Side-chain changes in a minibinder for an MD-2-related protein

The target was an MD-2-related lipid-recognition domain-containing protein from Anaeramoeba flamelloides.

Target sequence: MFRLFLISLILVSSVFSQEWEICDKTIDYELTLQNVTISPDPPRVGRDVTIKLEGELIKIVDGGSVNILIKYDGATIYNRESELCSDPDDFPCPHPQGKVKFHKSLQIPSFAPAGTYSGQISITDQDNDAPIICFKYDMPVVN

Starting binder: QPPKLTKKEALEVVEKSMINFKAKLKRELAEAEKSGASEERIKKIKDQIIEVLDQMENFYEVQAQ

The two are predicted to dock like this:
């Protein structure tokens, strides 16, 4: 009994792969993030990648900030803050409480080197700078 | 996948890629203007140069904190 259980734990640990995770699970985020998908898997240099988010907002959101931080092979190469509501096609404001489903397609620059990218997306509410969401992701990119 | 490069090496790869691409775009612009390419083609190249300059600015800002 115990030997089979220990072998199962080792096997799960050795094949575990995570594409995304919440930054701090002790924080009560306004968005209960349910799923993040990145397609194609893997993304290709110079081509489109689509990021799809699904979740549940516990309150109406009418403004805030988005921070995107990107690392290449562990080194920070990009860090930019923007307004959450600047493009209604990305995030229509005001956004009612309830289900959130959206996706965005981006073209990976043709000059981007292939390799291992990781990053963090943080969104804060204009209301007292309350955290809406923070998640981390890993994204290998190929030629 | 674990990192394969030092931080300095990774930053150099990204920086060289942007510098090389900017140089390529500037050569393409000069050739397009010399050959009398369409205004649409020339504008596209100019917009790409603006985009890479913006990415380079952010890259250097991040290094300076």
């Amino acid at each position: 009994m115990f030997r089979l259980f220990l072998i199962s734990l080792i096997l799960v640990s050795s094949v575990f792969s995570q594409e995304w995770e919440i930054c701090d699970k002790t924080i009560d985020y306004e968005l209960t993030l349910q799923n993040v998908t990145i397609s194609p898997d893997p993304p290709r240099v110079g081509r489109d990648v689509t990021i799809k988010l699904e979740g549940e907002l516990i309150k109406i959101v009418d403004g805030g900030s988005v921070n995107i931080l990107i690392k290449y092979d562990g080194a920070t190469i990009y860090n930019r803050e923007s307004e959450l509501c600047s493009d209604p096609d990305d995030f229509p404001c005001p956004h009612p409480q309830g289900k959130v489903k959206f996706h965005k397609s981006l073209q990976i620059p043709s000059f981007a080197p292939a390799g291992t990218y990781s990053g963090q997306i943080s969104i804060t509410d204009q209301d007292n700078d309350a955290p809406i969401i923070c998640f981390k992701y890993d994204m290998p990119v190929v030629n | 996948q674990p990192p394969k490069l030092t931080k300095k090496e990774a930053l150099e790869v990204v920086e060289k890629s942007m510098i090389n691409f900017k140089a390529k775009l500037k050569r393409e612009l000069a050739e397009a203007e010399k050959s009398g390419a369409s205004e649409e083609r020339i504008k596209k190249i100019k917009d790409q140069i603006i985009e890479v300059l913006d990415q380079m600015e952010n890259f250097y800002e991040v290094q300076a904190q």

All structures and binding outcomes described here were computed, not measured.

1. The first mutant combined Pro3Phe, in the binder's N-terminal loop, with Phe59Leu, in helix 2. Pro3 had rested against the target's Asp73, and Phe59 against its Ile77. The pair was predicted to be strongly deleterious, so the starting design remained the reference. The mutant could not be placed reliably on the target, leaving no contacts to explain the result.

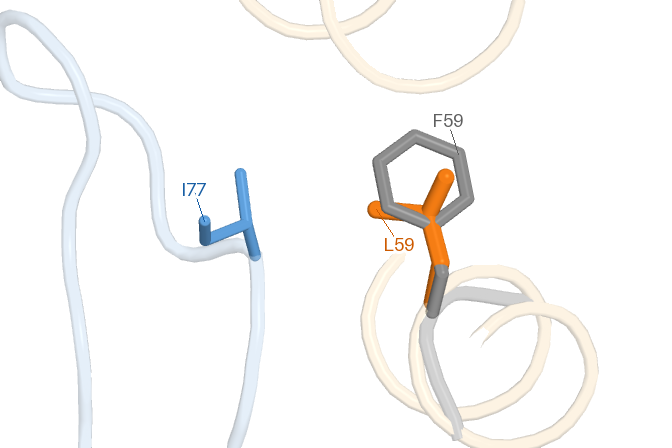
Phe59Leu beside target Ile77, with the old side chain in gray, the new one in orange and the target in blue. Dashes in these pictures mark polar contacts in a single prediction; the text goes by what most predictions agree on, which may be fewer bonds.

2. Asn20Ser and Phe21Tyr changed neighbors in helix 1. Asn20 had no lasting contact with the target, while Phe21 lay against target Phe111. The prediction was neutral, and the reference stayed. Ser20 likewise made no stable contact, and Tyr21 still met Phe111, which suggested that the site could accommodate a hydroxyl on the ring.

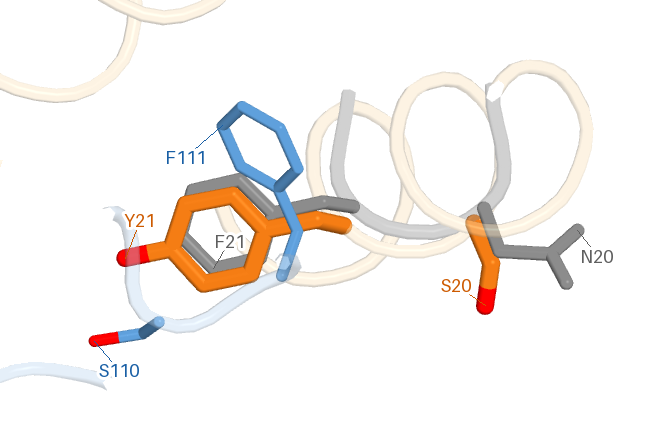
Phe21Tyr and Asn20Ser, shown with target Ser110 and Phe111.

3. Pro3Tyr replaced the loop proline next to target Asp73, and Lys7Leu replaced a helix 1 lysine that only grazed target Ala75. This mutant was expected to reduce affinity and was set aside. Tyr3 reached the target's Asp73 and Gly74, and Leu7 settled against Gly74 and Ala75. The added contact did not explain the outcome, though losing proline's rigidity may have cost the loop something.

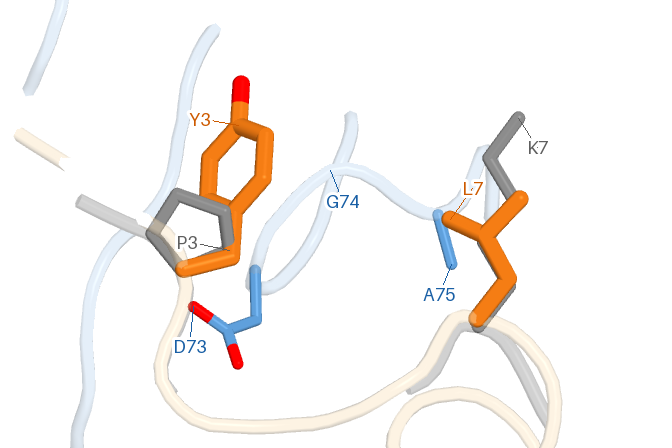
Lys7Leu and Pro3Tyr near target Asp73, Gly74 and Ala75.

4. Glu51Phe and Gln63Asn both lay in helix 2. Glu51 had not engaged the target consistently, and Gln63 hydrogen-bonded to the backbone of target Thr76. Together they were predicted to be beneficial, and both entered the reference. Phe51 covered the target's Pro109 and Phe111, while the shorter Asn63 kept the Thr76 bond. Target Tyr78 also gained contact with binder Gln55 and lost it with Val62. An aromatic ring on a nonpolar patch was the likelier source of the gain, although neither substitution was tested alone.

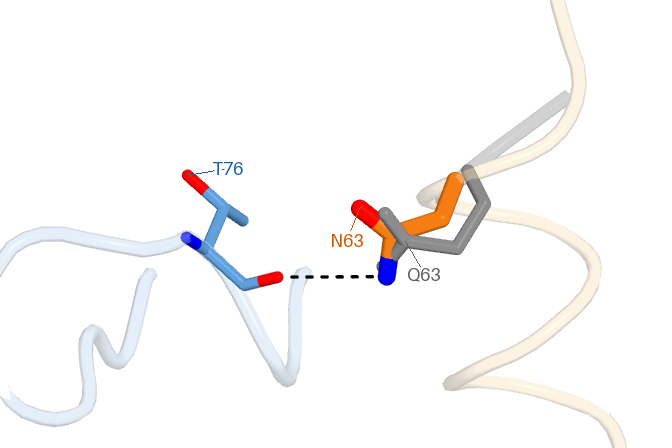
Gln63Asn beside target Thr76.

5. Lys4Asn altered a loop residue whose backbone hydrogen-bonded to target Asp73, and Val52Gly removed a helix 2 side chain that touched target Phe111. A large drop in predicted affinity left the reference unchanged. Asn4 only brushed Asp73, binder Pro3 lost that residue too, and Gly52 made no lasting contact. Glycine probably left a gap beside Phe111, and it also tends to destabilize helices.

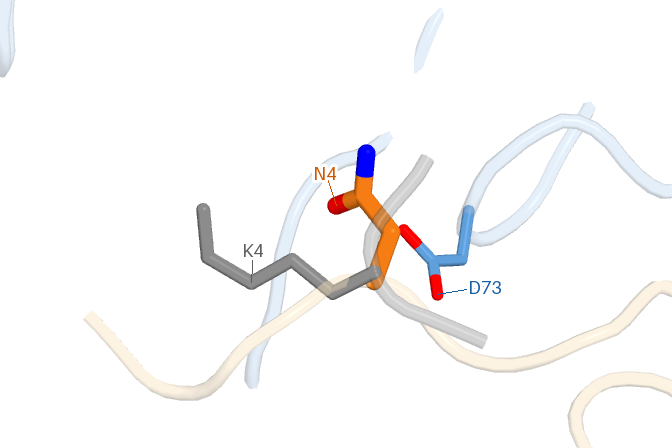
Lys4Asn beside target Asp73.

6. Next came Asn58Ser and Asn63Leu in helix 2. Asn58 had lain against the target's Tyr78 and Arg80 and hydrogen-bonded to the Asn79 backbone, while Asn63 bonded to the Thr76 backbone. The mutant was predicted to be strongly deleterious and was dropped. Ser58 kept the same partners, but Leu63, whose side chain cannot hydrogen-bond, lost Thr76. Binder Pro3 and Lys4 also let go of target Asp73. New salt bridges from binder Glu57 and Glu61 to Arg80 apparently could not compensate.

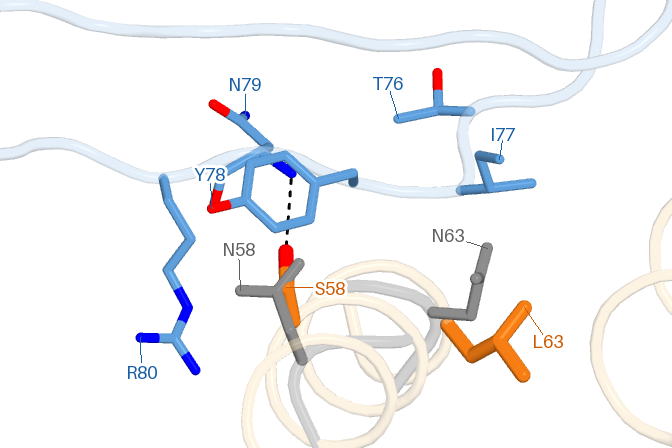
Asn58Ser and Asn63Leu along target residues Thr76 to Arg80.

7. Val13Glu and Val14Ala replaced adjacent helix 1 valines. Both had touched target Tyr72, with Val13 also reaching Pro113 and Val14 reaching Ile77. These substitutions were expected to reduce affinity sharply and were not kept. Glu13 retained its neighbors and hydrogen-bonded to Tyr72, but Ala14 only skimmed Ile77, and binder Pro3 and Lys4 lost target Asp73. Adding charge while removing nonpolar bulk probably suited this hydrophobic surface poorly.

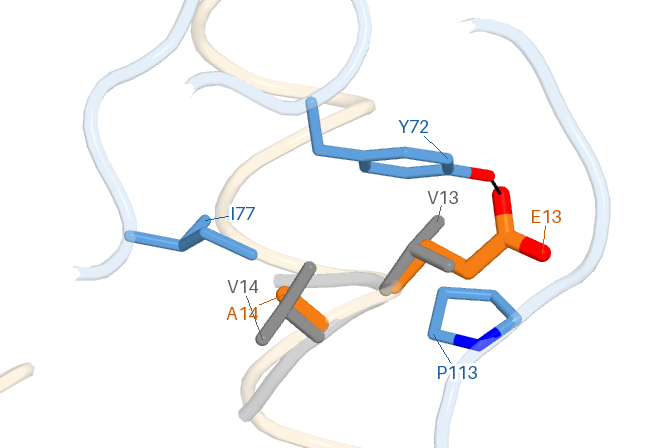
Val13Glu and Val14Ala with target Tyr72, Ile77 and Pro113.

8. Ala10Tyr enlarged a helix 1 residue that sat against target Tyr72, and Phe21Ile replaced the ring on target Phe111 with a branched side chain. The combination was predicted to be highly deleterious, and the reference stood. No trustworthy bound arrangement emerged. Tyrosine may have been too large for the alanine's space, but the effect of Ile21 could not be separated out.

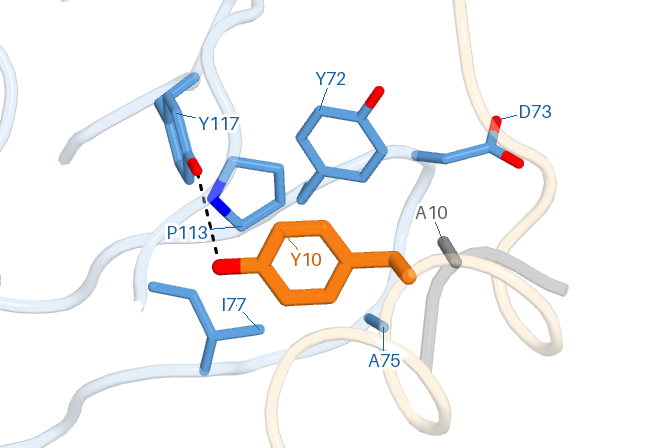
Ala10Tyr among target residues including Tyr72, Asp73, Ala75 and Ile77.

9. Phe21Leu was paired with Asn58Ser, changing the helix 1 ring on target Phe111 and the helix 2 amide beside target Tyr78, Asn79 and Arg80. Predicted affinity fell steeply, and neither was retained. Leu21 touched the target's Pro109 and Phe111, and Ser58 again preserved its contacts. Binder Asn20 and Lys24 now met Phe111, while loop residues 3 to 5 all lost target Asp73. This pattern suggested that the binder had shifted at the loop's expense.

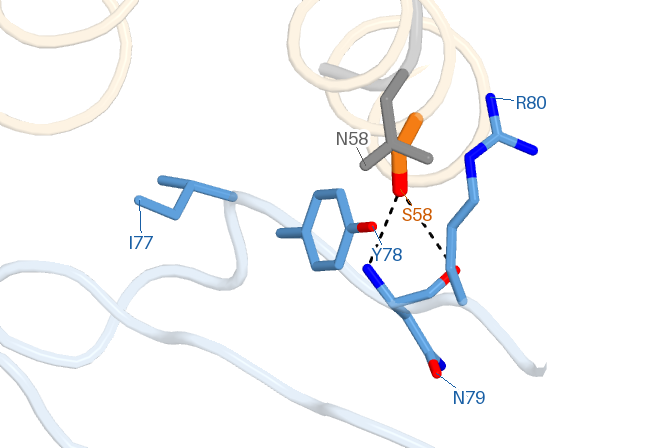
Asn58Ser beside target Ile77, Tyr78, Asn79 and Arg80.

10. Phe51Met and Phe59Tyr exchanged two helix 2 rings, the first on target Pro109 and Phe111 and the second on target Ile77. The mutant was predicted to be deleterious and did not replace the reference. Tyr59 stayed on Ile77, but Met51 reached only Phe111, and binder Gln55 lost the target's Tyr78 and Phe111. Flexible methionine seemed to cover the patch less fully than a flat ring.

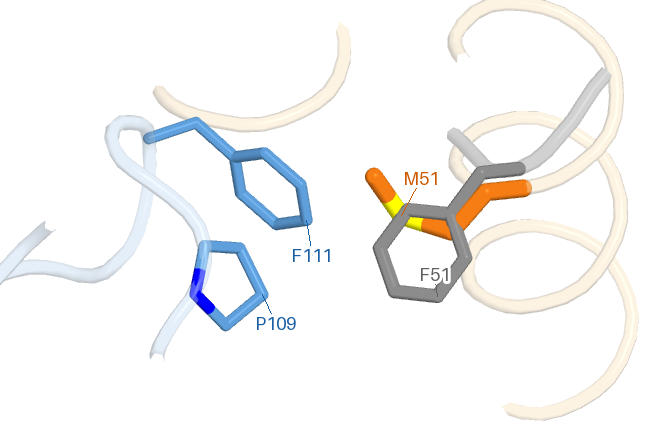
Phe51Met with target Pro109 and Phe111.

11. Leu5Ile accompanied Phe51Met, the latter again replacing the ring on target Pro109 and Phe111. In the loop, Leu5 had leaned on target Asp73 and hydrogen-bonded to it through its backbone. The pair was expected to reduce affinity greatly and was discarded. Ile5 made only glancing contact with Asp73, and the losses at binder positions 51 and 55 recurred. Since this mutant fared worse than the last, isoleucine's branching near the backbone may have disturbed the loop.

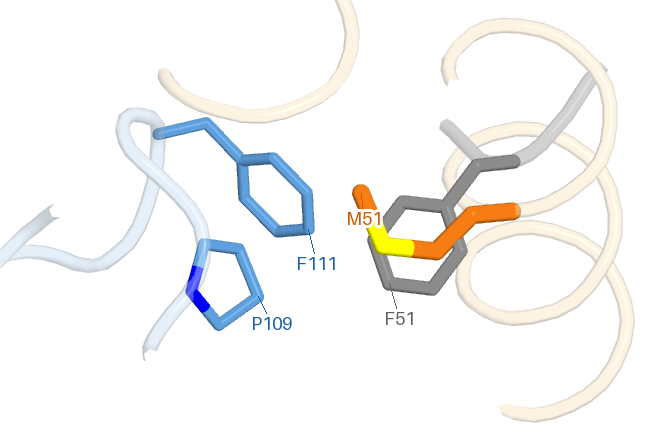
Phe51Met in this mutant, beside target Pro109 and Phe111.

12. Lys4Arg changed the loop residue whose backbone bonded to target Asp73, and Phe51Lys put a charge in place of the ring on target Pro109 and Phe111. The prediction was strongly deleterious, so the reference held. Arg4 preserved the backbone bond, whereas Lys51 found no stable partner and binder Gln55 lost target Tyr78. Uncovering the nonpolar patch was the more plausible cause.

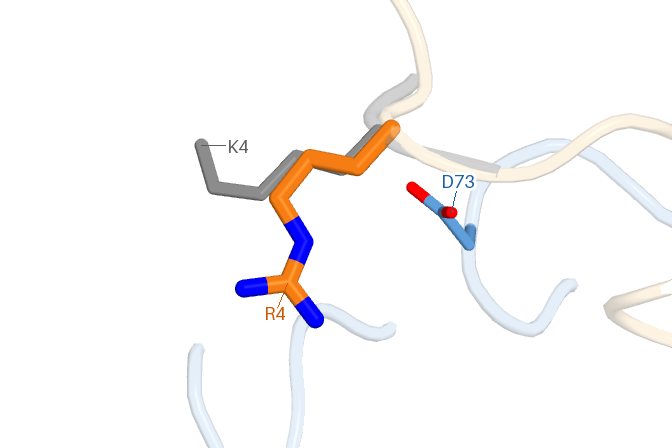
Lys4Arg beside target Asp73.

13. Met18Arg and Phe21Asn made two helix 1 residues polar, both of which had rested on target Phe111. This mutant was expected to reduce affinity severely and was not adopted. Arg18 hydrogen-bonded to the backbone of target Ile77, Asn21 touched Pro109 and Phe111, and binder Ser17 bonded to the Phe111 backbone. However, binder Phe51 and Val52 both lost their hold on this patch. The new polar contacts seemed a poor exchange for the hydrophobic cluster.

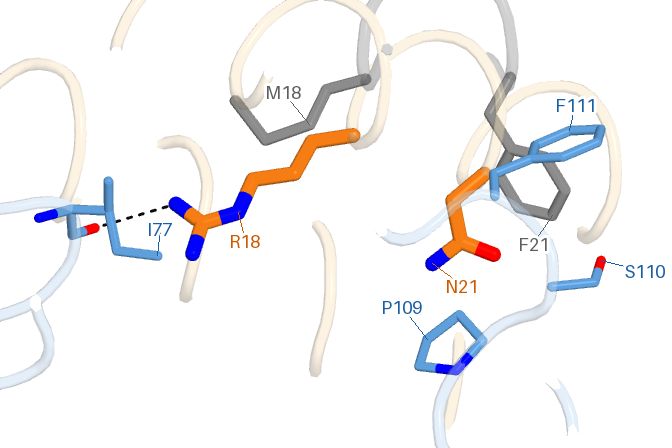
Phe21Asn and Met18Arg with target Ile77, Pro109, Ser110 and Phe111.

14. Phe21Tyr returned, this time with Gln55Phe in helix 2. Phe21 had contacted target Phe111, and Gln55 had lain against target Tyr78 and Phe111. The mutant was expected to enhance affinity and became the reference, carrying both substitutions forward. Tyr21 touched the target's Ser110 and Phe111, while Phe55 spanned Ile77, Tyr78 and Phe111. Because Tyr21 had appeared in a neutral mutant earlier, a ring bridging these hydrophobic side chains from position 55 was the likelier contributor, though it was not isolated.

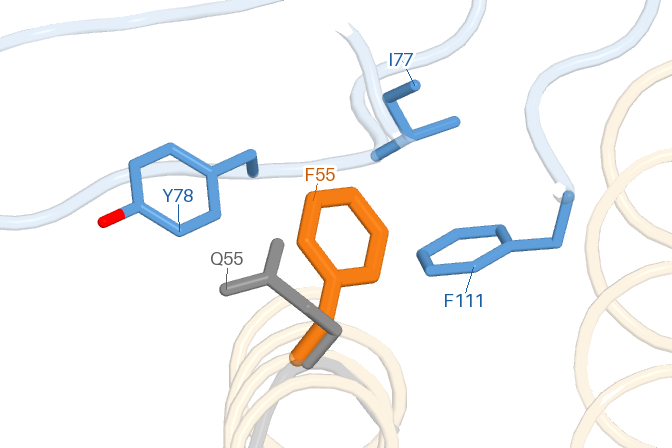
Gln55Phe with target Ile77, Tyr78 and Phe111.

15. Gln1Asp changed the binder's first residue, which lightly touched target Thr116 and Asp138. Asn58Leu replaced the amide that now lay on target Tyr78 and still bonded to the Asn79 backbone. Predicted to be strongly deleterious, the pair was rejected. Asp1 made no lasting contact, perhaps repelled by Asp138, and Leu58 lost the hydrogen bond and merely grazed Tyr78. The salt bridge from binder Asp54 to target Arg80 disappeared, as did the contact of binder Phe55 with target Ile77. Leucine probably suited this polar spot poorly.

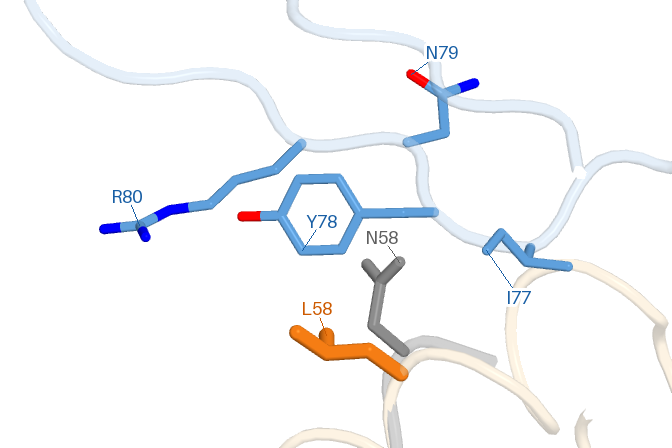
Asn58Leu beside target Ile77, Tyr78, Asn79 and Arg80.

16. Pro3Glu and Ala10Met replaced the loop proline on target Asp73 and the helix 1 alanine on target Tyr72. Affinity was expected to fall substantially, and the reference was kept. Met10 touched both Tyr72 and Asp73, but Glu3 disengaged, and binder Lys4 and Leu5 lost their backbone bonds to Asp73. Repulsion between the acids or crowding by methionine could each have displaced the loop.

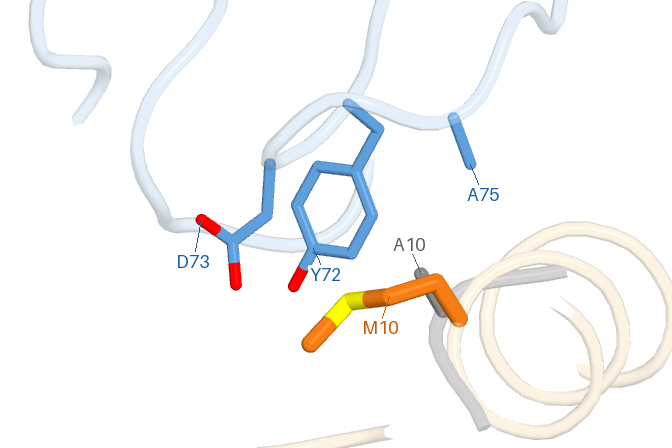
Ala10Met with target Tyr72, Asp73 and Ala75.

17. Pro3Phe was combined with Asp54Glu. Pro3 had touched target Asp73, and Asp54, in helix 2, had formed a salt bridge with target Arg80. The substitutions were predicted to be deleterious and were left behind. Phe3 scarcely reached Asp73, and Glu54 lost the salt bridge despite keeping the charge, suggesting that side-chain length mattered there.

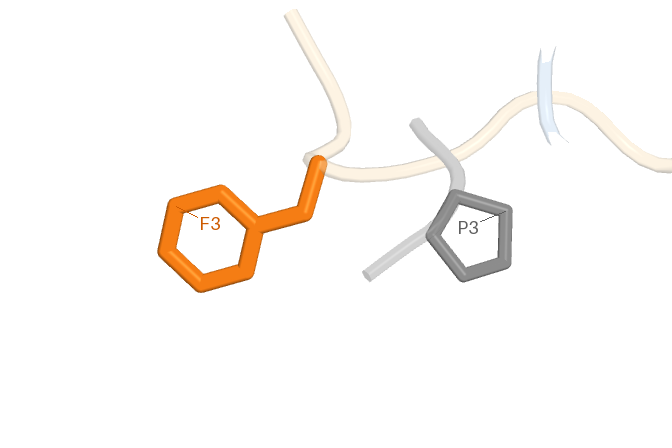
Pro3Phe, with the old binder laid onto the new pose and no target residue near enough to be drawn.

18. Lys7Arg and Phe59Tyr were conservative changes to the helix 1 residue grazing target Ala75 and the helix 2 ring on target Ile77. They were predicted to be neutral, leaving the reference in place. Both new residues reproduced the old contacts. This apparent tolerance of Tyr59 pointed to Met51 as the liability in mutant 10.

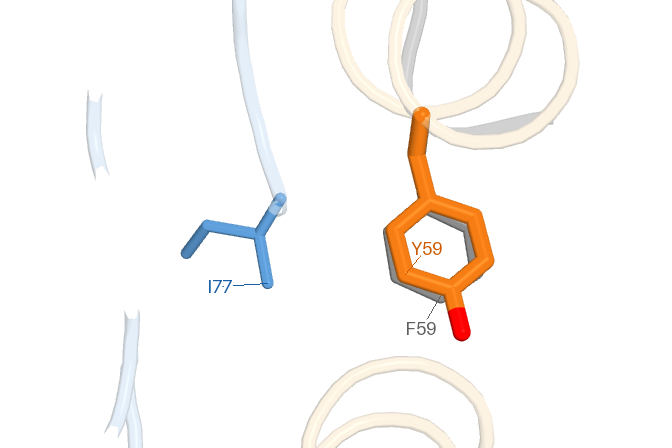
Phe59Tyr beside target Ile77.

19. Val52Thr added a hydroxyl to the helix 2 residue on target Phe111, and Asn58Tyr enlarged the one contacting target Tyr78 and the Asn79 backbone. The mutant was expected to reduce affinity and was not kept. Thr52 stayed on Phe111, and Tyr58 kept its predecessor's contacts while adding target Arg80. However, binder Asp54 lost its Arg80 salt bridge, Phe55 lost Tyr78, and Val62 lost Asn79. The bulky tyrosine may have displaced its neighbors.

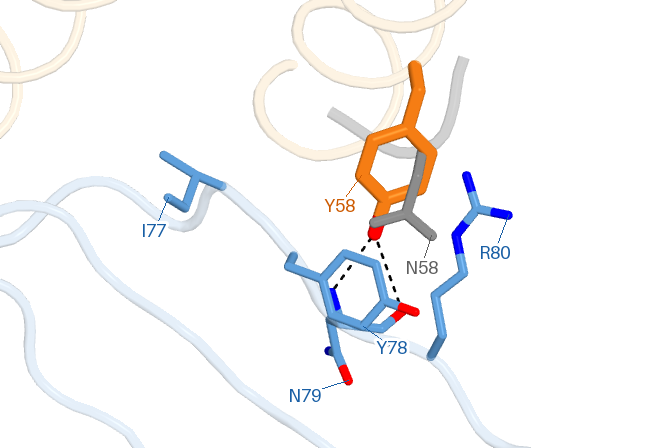
Asn58Tyr beside target Ile77, Tyr78, Asn79 and Arg80.

The best design was mutant 14, carrying Phe21Tyr, Glu51Phe, Gln55Phe and Gln63Asn. It was predicted to bind far better than the starting design, with a confidently modelled interface.

Final binder: QPPKLTKKEALEVVEKSMINYKAKLKRELAEAEKSGASEERIKKIKDQIIFVLDFMENFYEVNAQ

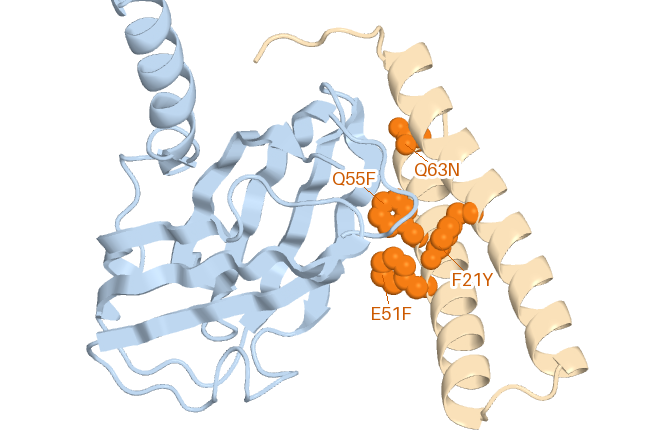
The final complex, with the target in pale blue, the binder in pale orange and the side chains that differ from the start as orange spheres.

Because substitutions came in pairs, lessons about single positions remain inferences. The predictions favored a hydrophobic cluster around target Phe111, built from binder Met18, Val52 and aromatic rings at 21, 51 and 55, with Phe51 extending to target Pro109 and Phe55 to Ile77 and Tyr78. Either phenylalanine or tyrosine appeared acceptable at 21, and at 59 against Ile77. Near target Tyr72, they favored a small Ala10 and nonpolar valines at 13 and 14.

Around this core, the predictions favored keeping the binder's Pro3 and Leu5 and the loop's backbone bonds to target Asp73. They also favored Asp54 opposite target Arg80, and asparagines at 58 and 63 bonding to the target backbone at Asn79 and Thr76. They disfavored mutants that put charge into the hydrophobic patches, removed the ring at 51, shrank the valines or enlarged position 10, and extra contacts generally did not make up for loosening the loop or the cluster.